Reading the interface of a minibinder for a Streptomyces SMI1/KNR4 protein

The target is an SMI1/KNR4 family protein from Streptomyces, possibly a single domain of it.

Target sequence: MMADMTADRAELHELLRRAGLELVGTGRVFDARPPMTAWRPVIAASTEPTLAVPDDHADLVAELNRQWHRLAVEHGVFDADGEFLISVGNQGCACWTRVRLGEQWDLAGHLGPRPGQPEFVTMSPEGESVLGLTCEEYEVWFVAVAPFGEWPEAWARGWAAERPEEREAGWDTVLRRKKGSARHP

Its site combines helices, loops and short stretches of strand, and the binder is a 70-residue miniprotein with three helices.

Starting binder: GTEGFFERMLVLFVEMTDEQIERAAAREIAKVDADPSLTFRQKKFKKISIFFAKEAVKERNEELRRREER

Co-folded model of the target and the binder:
């Protein structure tokens, strides 16, 4: 709980509020499926977009917001209370933020380096659907992964596991690799 | 290549202090930006991987501190 209130998290939360998102709560929602596990299928070299919008679209930000919402509804990103999880590229922490849409929202205008260059991933609160937006060279890609159940490399599973002993085993693997890569004099 | 990159960044950052992690992440991001052999998507994958790997290790560092303060 207190870790979510660091200076980095406060900056992320302010960004999310500027985008018109209401923060539902703080804290860890899904330790077993951290944001990187959802980012991988969105940004992998083998990824195929569900939808691509050219970056010279006349009303780009509005179109990106419209299509995000349409696909989020289609792929079940919102729960019964309209809540979802969000991760913004290069912002915040290694955990999800639980949010709800406010009355006036604009994700594609705020959640990225510039308006119309979104970099964010949304996930259903139970972790079953992912919808990511990433700006590519000449277009914005929408990547939907539903069902979101093909998981995780042993590394990601270990350090992200719900159980403390499994998390420690994952970190032990990372530490062993660091020791194994050290050069001997 | 992007295969295993996130995991390699975890290995790089583990056992560093939070301040060391931030400096190392900035250096790695600069190396990615400067690498002419990487495509646009490969640079994006690597930079996002660096970000989340550094945040994961910083969270572990905080957890370890809490255990010691117990």
């Amino acid at each position: 709980m207190m870790a979510d209130m660091t200076a980095d998290r406060a900056e992320l939360h302010e960004l999310l509020r500027r985008a018109g998102l209401e923060l539902v709560g703080t804290g860890r929602v899904f330790d077993a499926r951290p944001p990187m596990t959802a980012w991988r299928p969105v940004i992998a070299a083998s990824t195929e977009p569900t939808l691509a919008v050219p970056d010279d679209h006349a009303d780009l930000v509005a179109e990106l917001n419209r299509q995000w919402h349409r696909l989020a509804v289609e792929h079940g990103v919102f729960d019964a209370d309209g809540e979802f999880l969000i991760s913004v590229g290069n912002q915040g922490c290694a955990c999800w933020t639980r949010v709800r849409l406010g009355e006036q929202w604009d994700l594609a205008g705020h959640l990225g380096p510039r308006p119309g260059q979104p970099e964010f991933v949304t996930m259903s609160p139970e972790g079953e659907s992912v919808l990511g937006l990433t700006c590519e060279e000449y277009e914005v890609w929408f990547v939907a992964v539903a069902p979101f159940g093909e998981w995780p490399e042993a590394w990601a599973r270990g350090w992200a596991a719900e159980r403390p002993e499994e998390r420690e085993a994952g970190w032990d693997t990372v530490l062993r690799r660091k020791k194994g890569s050290a050069r001997h004099p | 290549g992007t295969e295993g990159f996130f995991e390699r960044m975890l290995v790089l950052f583990v056992e560093m202090t939070d301040e060391q992690i931030e400096r190392a992440a900035a250096r790695e991001i600069a190396k990615v930006d400067a690498d002419p052999s990487l495509t646009f998507r490969q640079k994006k994958f690597k930079k996002i991987s660096i970000f989340f790997a550094k945040e994961a290790v910083k969270e572990r560092n905080e957890e370890l501190r809490r255990r010691e303060e117990r």

On the target, the site takes in D8, the helical stretch from P35 to I43, loops around G92 and E136, and a helix running through W171 to K178. All structures and outcomes here are computed predictions, untested by experiment. Each round edits the binder and compares it with the baseline, the best design so far.

Problem: What do V14E, in the loop after the first helix, and S49I, in the third helix, do to the starting design?

Solution: Predicted binding is weaker, so the baseline stays. V14 lies against target V174, L175 and K178 and hydrogen-bonds to K178 through backbone, whereas glutamate keeps only L175. Position 49 just grazes target M36 either way. A charge on this largely hydrophobic patch is the likelier cause, though the edits are not separated.

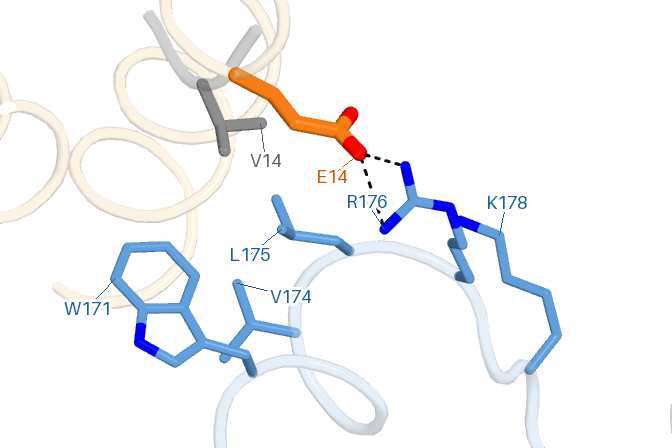
V14E beside target V174, L175 and K178, with the old side chain gray, the new one orange and target residues blue. In every panel, a dashed line is a polar contact in that particular model; the text goes by what most predictions agree on, which may be fewer bonds.

Problem: How do R41W, K44W and R66K, all in the third helix, fare?

Solution: They are predicted to destabilize the complex and are dropped. R41 forms a salt bridge with target E136 and hydrogen-bonds to the target backbone at V42, I43 and A44. K44 pairs with target E119 and bonds to T134 and the C135 backbone. The tryptophans lose these links and the binder shifts, suggesting that bulk cannot replace positive charge here. Position 66 has no lasting contact.

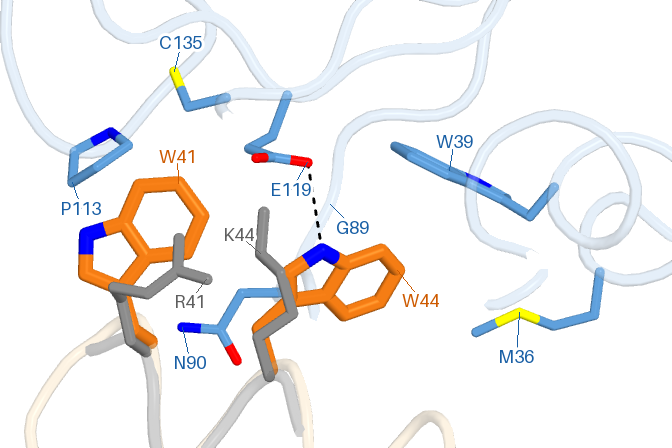
R41W and K44W near target M36, W39, P113 and E119, with the old binder laid onto the new pose.

Problem: What comes of E15D in the loop and E62Q in the third helix?

Solution: Predicted binding is about the same, and neither edit is kept. The shorter acid at 15 trades target L175 for K178, while Q62 settles against target M5. Both positions seem to tolerate such conservative edits.

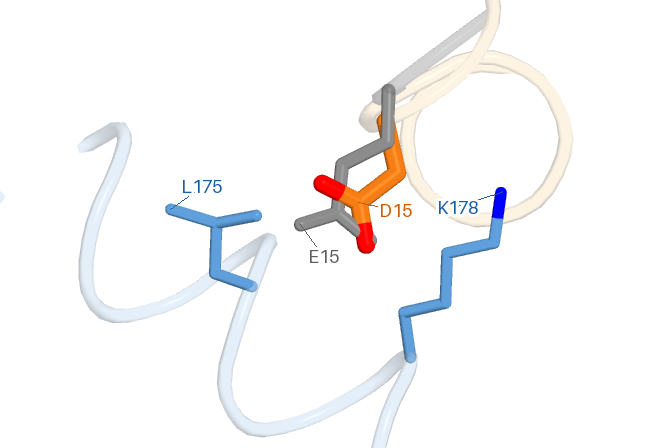
E15D near target L175 and K178.

Problem: What if E15D comes with R41A and F51M in the third helix?

Solution: The design is inferior by the score and is set aside. Alanine has neither the reach nor the charge of R41 and merely brushes target E136. M51 touches target G89 in place of N90, Q91 and G92. Since E15D was tolerated before, the other edits are the likelier causes.

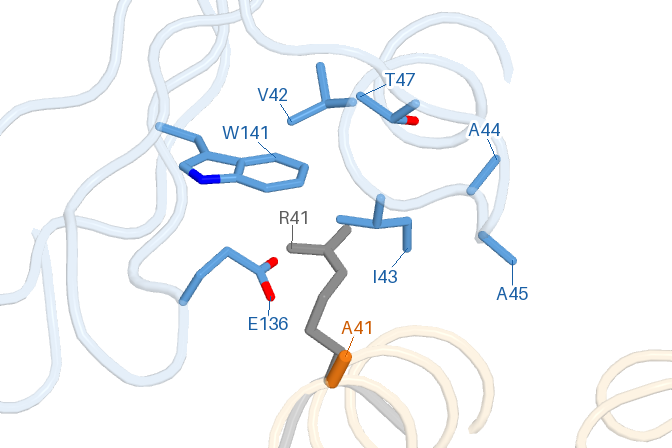
R41A near target V42, I43, A44 and E136.

Problem: How does the complex respond to R41Y with R67H, near the binder's C-terminus?

Solution: The pair is predicted to diminish binding, leaving the baseline in place. Y41 still hydrogen-bonds to the target backbone, now at I43, A44 and A45, but cannot form a salt bridge with E136. H67 gives up the one R67 makes with target E168. Either lost charge pair could be responsible.

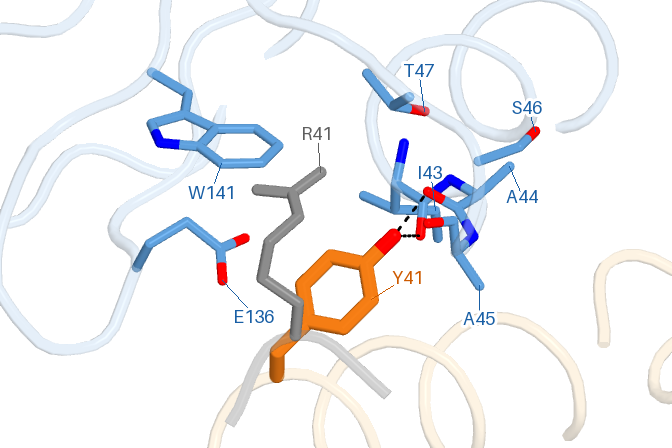
R41Y near target I43, A44, A45 and E136.

Problem: What follows from F6Y and L12K in the first helix?

Solution: Predicted binding is stronger, and both edits enter the baseline. Y6 stays on target M36 but loses W159, and K12 keeps the backbone hydrogen bond that L12 makes to target K178. Both edits add polarity, which may suit partly exposed positions, but the contacts do not explain the gain.

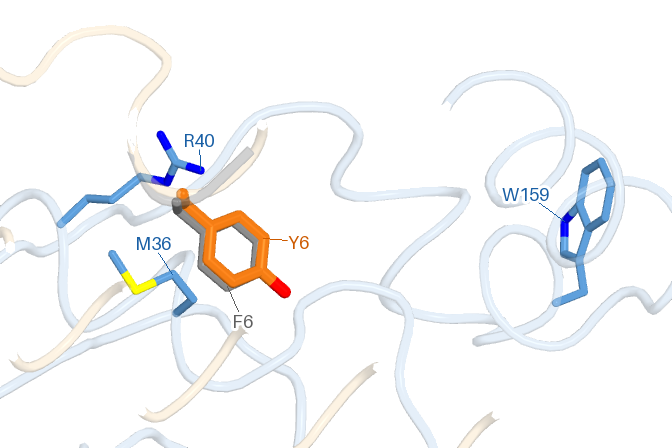
F6Y near target M36, R40 and W159.

Problem: Where do R23E in the second helix and F51H and R66E in the third leave the design?

Solution: It is level with the baseline by the score, so the edits are not adopted. H51 remains against target N90 and Q91 and adds a hydrogen bond to the Q91 backbone. E66 removes a positive charge near target R28, and position 23 stays clear of the target. These apparently sensible changes bring no net gain.

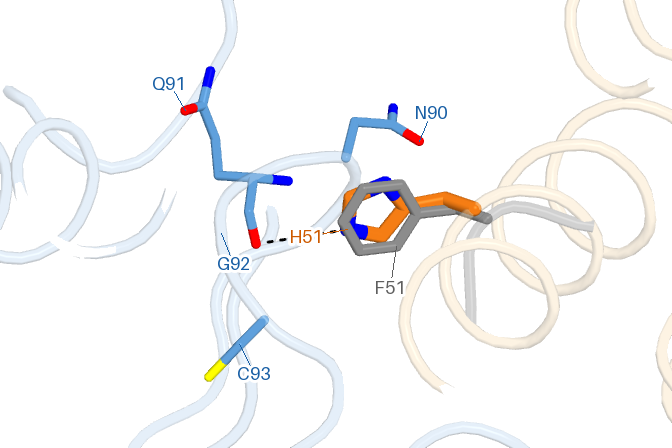
F51H near target N90, Q91 and G92.

Problem: What is the effect of Y6F in the first helix with F52N and V57I in the third?

Solution: Predicted binding is far weaker, and the edits are discarded. The binder can no longer be placed reliably, so only the old contacts can be read. F52 sits among target P35, M36, W39 and A94, and V57 rests on target W171. The starting design docks with F6, so suspicion falls mainly on putting a small polar asparagine into the hydrophobic site of F52.

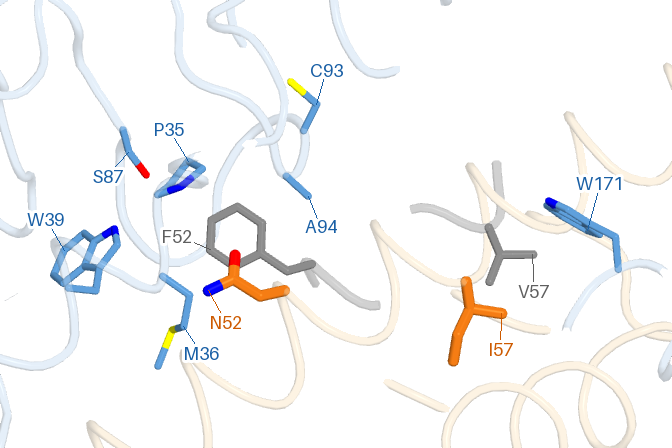
F52N and V57I with target P35, M36, W39, A94 and W171.

Problem: What happens with E55L, K58P and R60V along the third helix?

Solution: They are predicted to destabilize the complex greatly and are not kept. P58 loses the salt bridge from K58 to target D8, and proline tends to disrupt a helix. L55 still lies on target C93 and A94, and V60 on target W171. Proline is the leading suspect, though it is not tested alone.

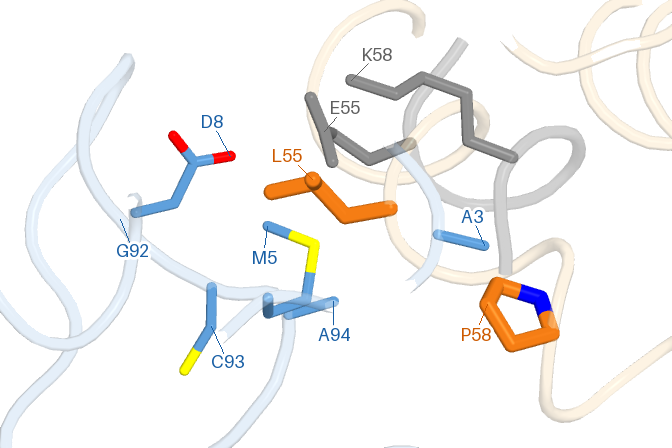
E55L and K58P near target M5, D8, C93 and A94.

Problem: How does the binder take Y6L, R41L and F52A, spread over its first and third helices?

Solution: The result is far inferior by the score, and the baseline stands. Again no dependable binding position emerges. The edits remove the rings that meet target M36 and the arginine that pairs with target E136. Several supports go together, so none can be singled out.

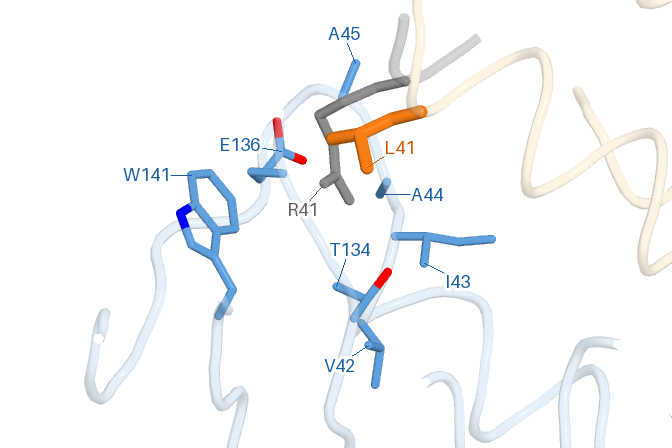
R41L with target V42, I43, A44, E136 and W141.

Problem: What about R41W with F51L, both in the third helix?

Solution: Predicted binding is weaker, so neither is retained. W41 spreads over target I43, A44, A45, T47 and E136, but without arginine's salt bridge or hydrogen bonds. L51 keeps target N90 and loses Q91. Broad packing at 41 appears to be a poor exchange for polar bonds.

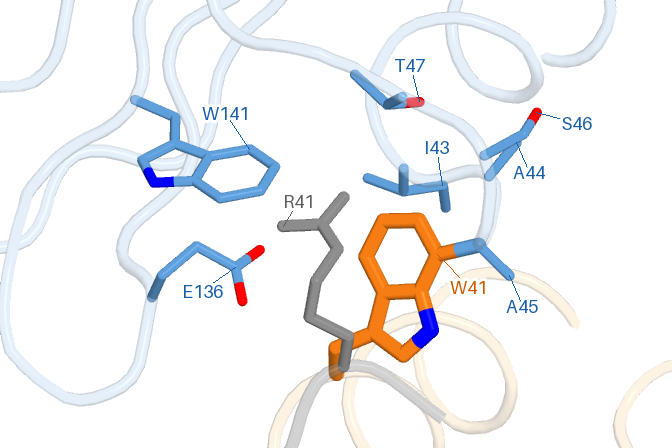
R41W near target I43, A44, A45, T47 and E136.

Problem: What does R41Y do alongside V57A, farther down the same helix?

Solution: The pair is predicted to diminish binding sharply and is dropped. This time Y41 touches only target A45, and the small A57 hardly reaches target W171. The loss is larger than with the earlier R41Y, hinting that packing at 57 matters, although the baseline and companion edit both differ.

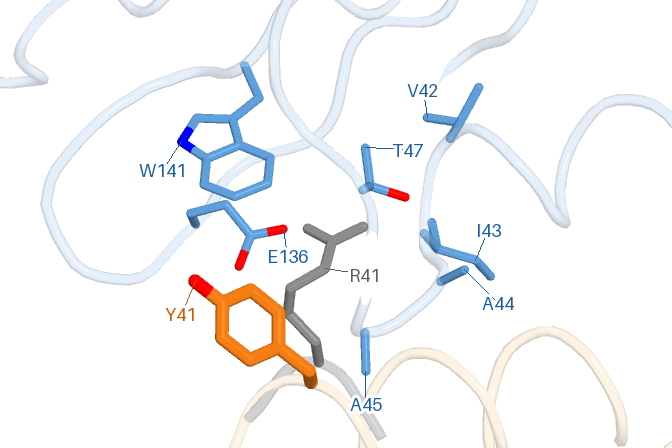
R41Y near target I43, A44, A45 and E136.

Problem: How do D18K in the second helix and R41I in the third compare with the baseline?

Solution: They are inferior by the score and are left behind. Position 18 makes no stable contact before or after. I41 touches target I43 and E136 but has no polar group to offer them. This points fairly directly to the loss of arginine as the cause.

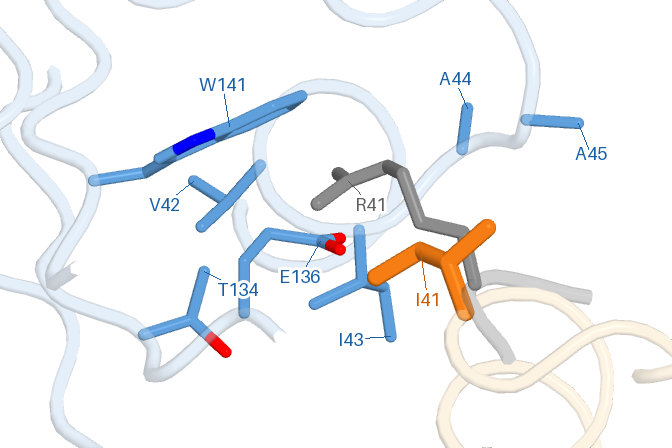
R41I near target I43, E136 and W141.

Problem: What results from I21V in the second helix with F51H and E55Q in the third?

Solution: The edits are predicted to boost binding, and all three join the baseline. E55 places a negative charge near target D8, while neutral Q55 hydrogen-bonds to D8 and to the target G92 backbone. H51 again bonds to the target Q91 backbone, and position 21 stays off the interface. Because F51H brought no gain in its earlier combination, turning repulsion into a hydrogen bond at 55 is the most plausible explanation.

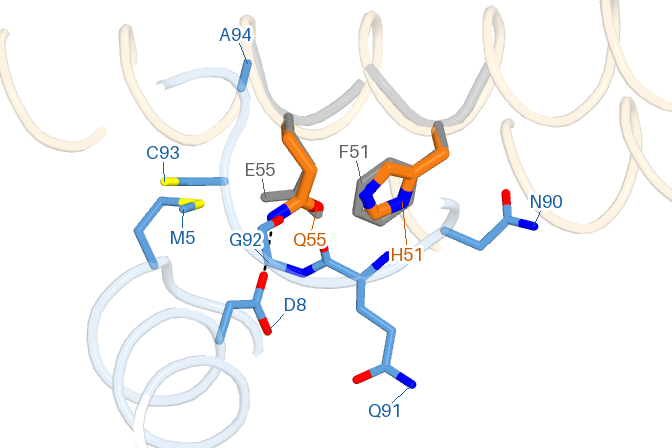
E55Q and F51H near target D8, N90, Q91 and G92.

Problem: What do Y6F in the first helix and Q55D in the third bring?

Solution: Predicted binding is much weaker, and the baseline holds. In that baseline Y6 touches target M36, W155 and W159, and F6 loses W155. D55 bonds to the target backbone at C93 and A94 but gives up the hydrogen bonds to D8 and G92. Returning an acid to this spot probably hurts, though the loss of tyrosine may contribute.

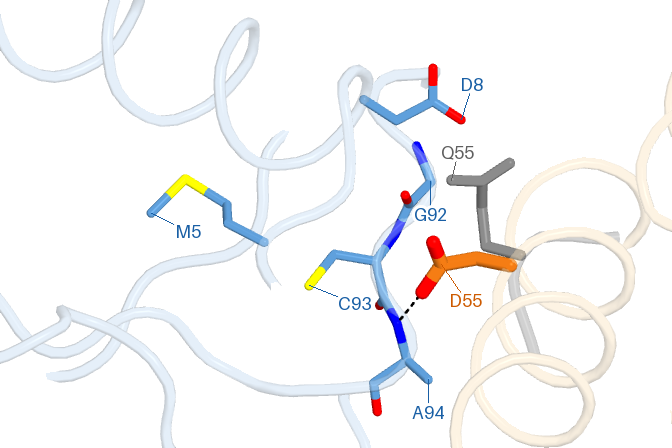
Q55D near target D8, G92, C93 and A94.

Problem: How do E22D in the second helix and F52H in the third turn out?

Solution: They are predicted to destabilize the complex and are not carried forward. D22 withdraws an acid from near target D8, which looks harmless. H52 retains only target M36, losing P35, W39, C93 and A94. A smaller, more polar ring seems to fill this hydrophobic site poorly.

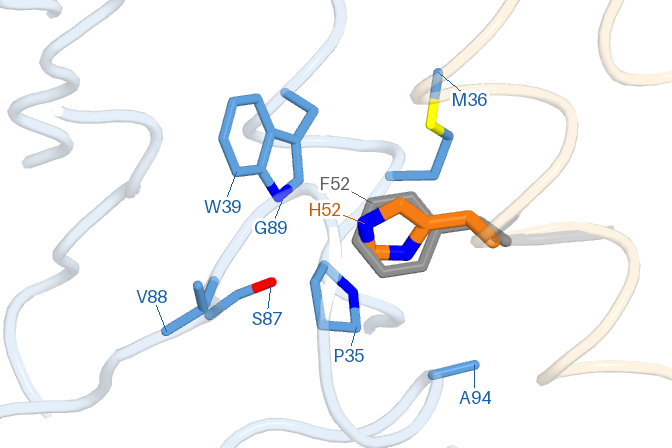
F52H near target P35, M36, W39 and A94.

Problem: What if E22D is paired with F40Y, early in the third helix?

Solution: This design is inferior by the score, so the baseline is unchanged. Y40 keeps the packing on target E136 and E137 and adds a hydrogen bond to the C135 backbone. The edited residues' contacts do not account for the decline. E22D is common to this round and the previous one, so it may cost more than it appears to.

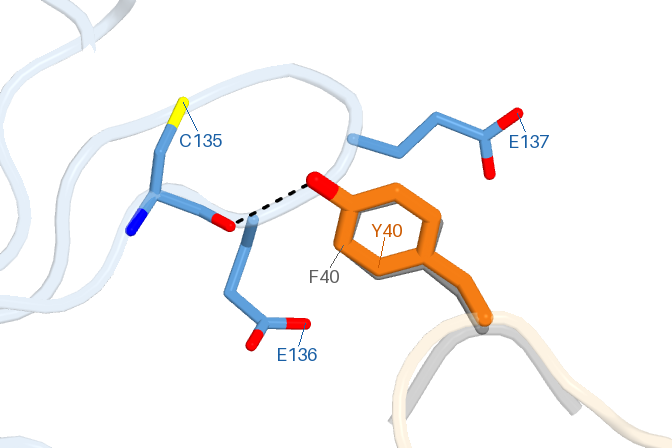
F40Y near target C135, E136 and E137.

Problem: What is the outcome of K58L and E59V, neighbors in the third helix?

Solution: They are predicted to diminish binding greatly and are discarded. L58 keeps target M5 but loses the salt bridge to D8 and the hydrogen bond to the A3 backbone. V59 touches target F30 in place of M5 and A94, giving up a bond to the A94 backbone. Q55 also lets go of target D8, suggesting that these polar residues work as a network.

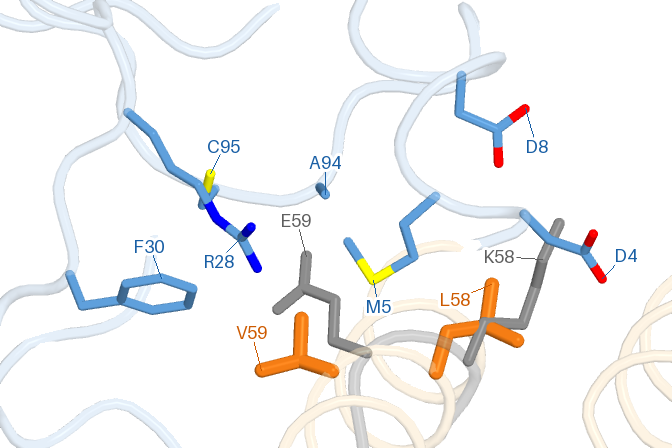
K58L and E59V near target M5, D8, F30 and A94.

The best design overall is the one from round 14, carrying F6Y, L12K, I21V, F51H and E55Q. It is far superior to the start by the score, and its interface is predicted with confidence.

Final binder: GTEGFYERMLVKFVEMTDEQVERAAAREIAKVDADPSLTFRQKKFKKISIHFAKQAVKERNEELRRREER

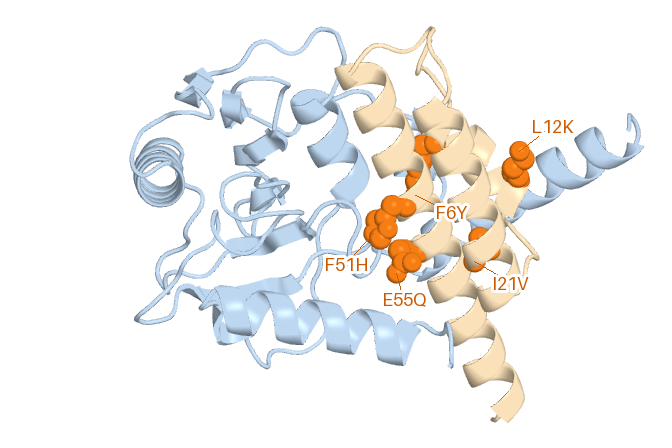
The final complex, with the target pale blue, the binder pale orange and side chains that differ from the start as orange spheres.

The predictions favor a binder with a hydrophobic center and well-matched polar groups around it, though every round changes several residues and individual roles remain inferences. At the center, they favor phenylalanine at binder position 52 against target P35, M36 and W39, with F45 and I48 nearby. They also favor valine at 14 and 57, on the target helix bearing W171 and L175, and tyrosine at 6 beside target M36.

Near the target's acids, the predictions favor positive charge: binder R41 for E136, K44 for E119, K58 for D8 and R67 for E168. Arginine at 41 has the most support, since every design replacing it fares worse. Along the target loop from N90 to A94, they favor hydrogen bonding from neutral Q55 and from E59, with histidine acceptable at 51.

They disfavor acids at binder positions 14 and 55, small or polar residues at 52, proline within the third helix, and trading salt bridges for hydrophobic bulk.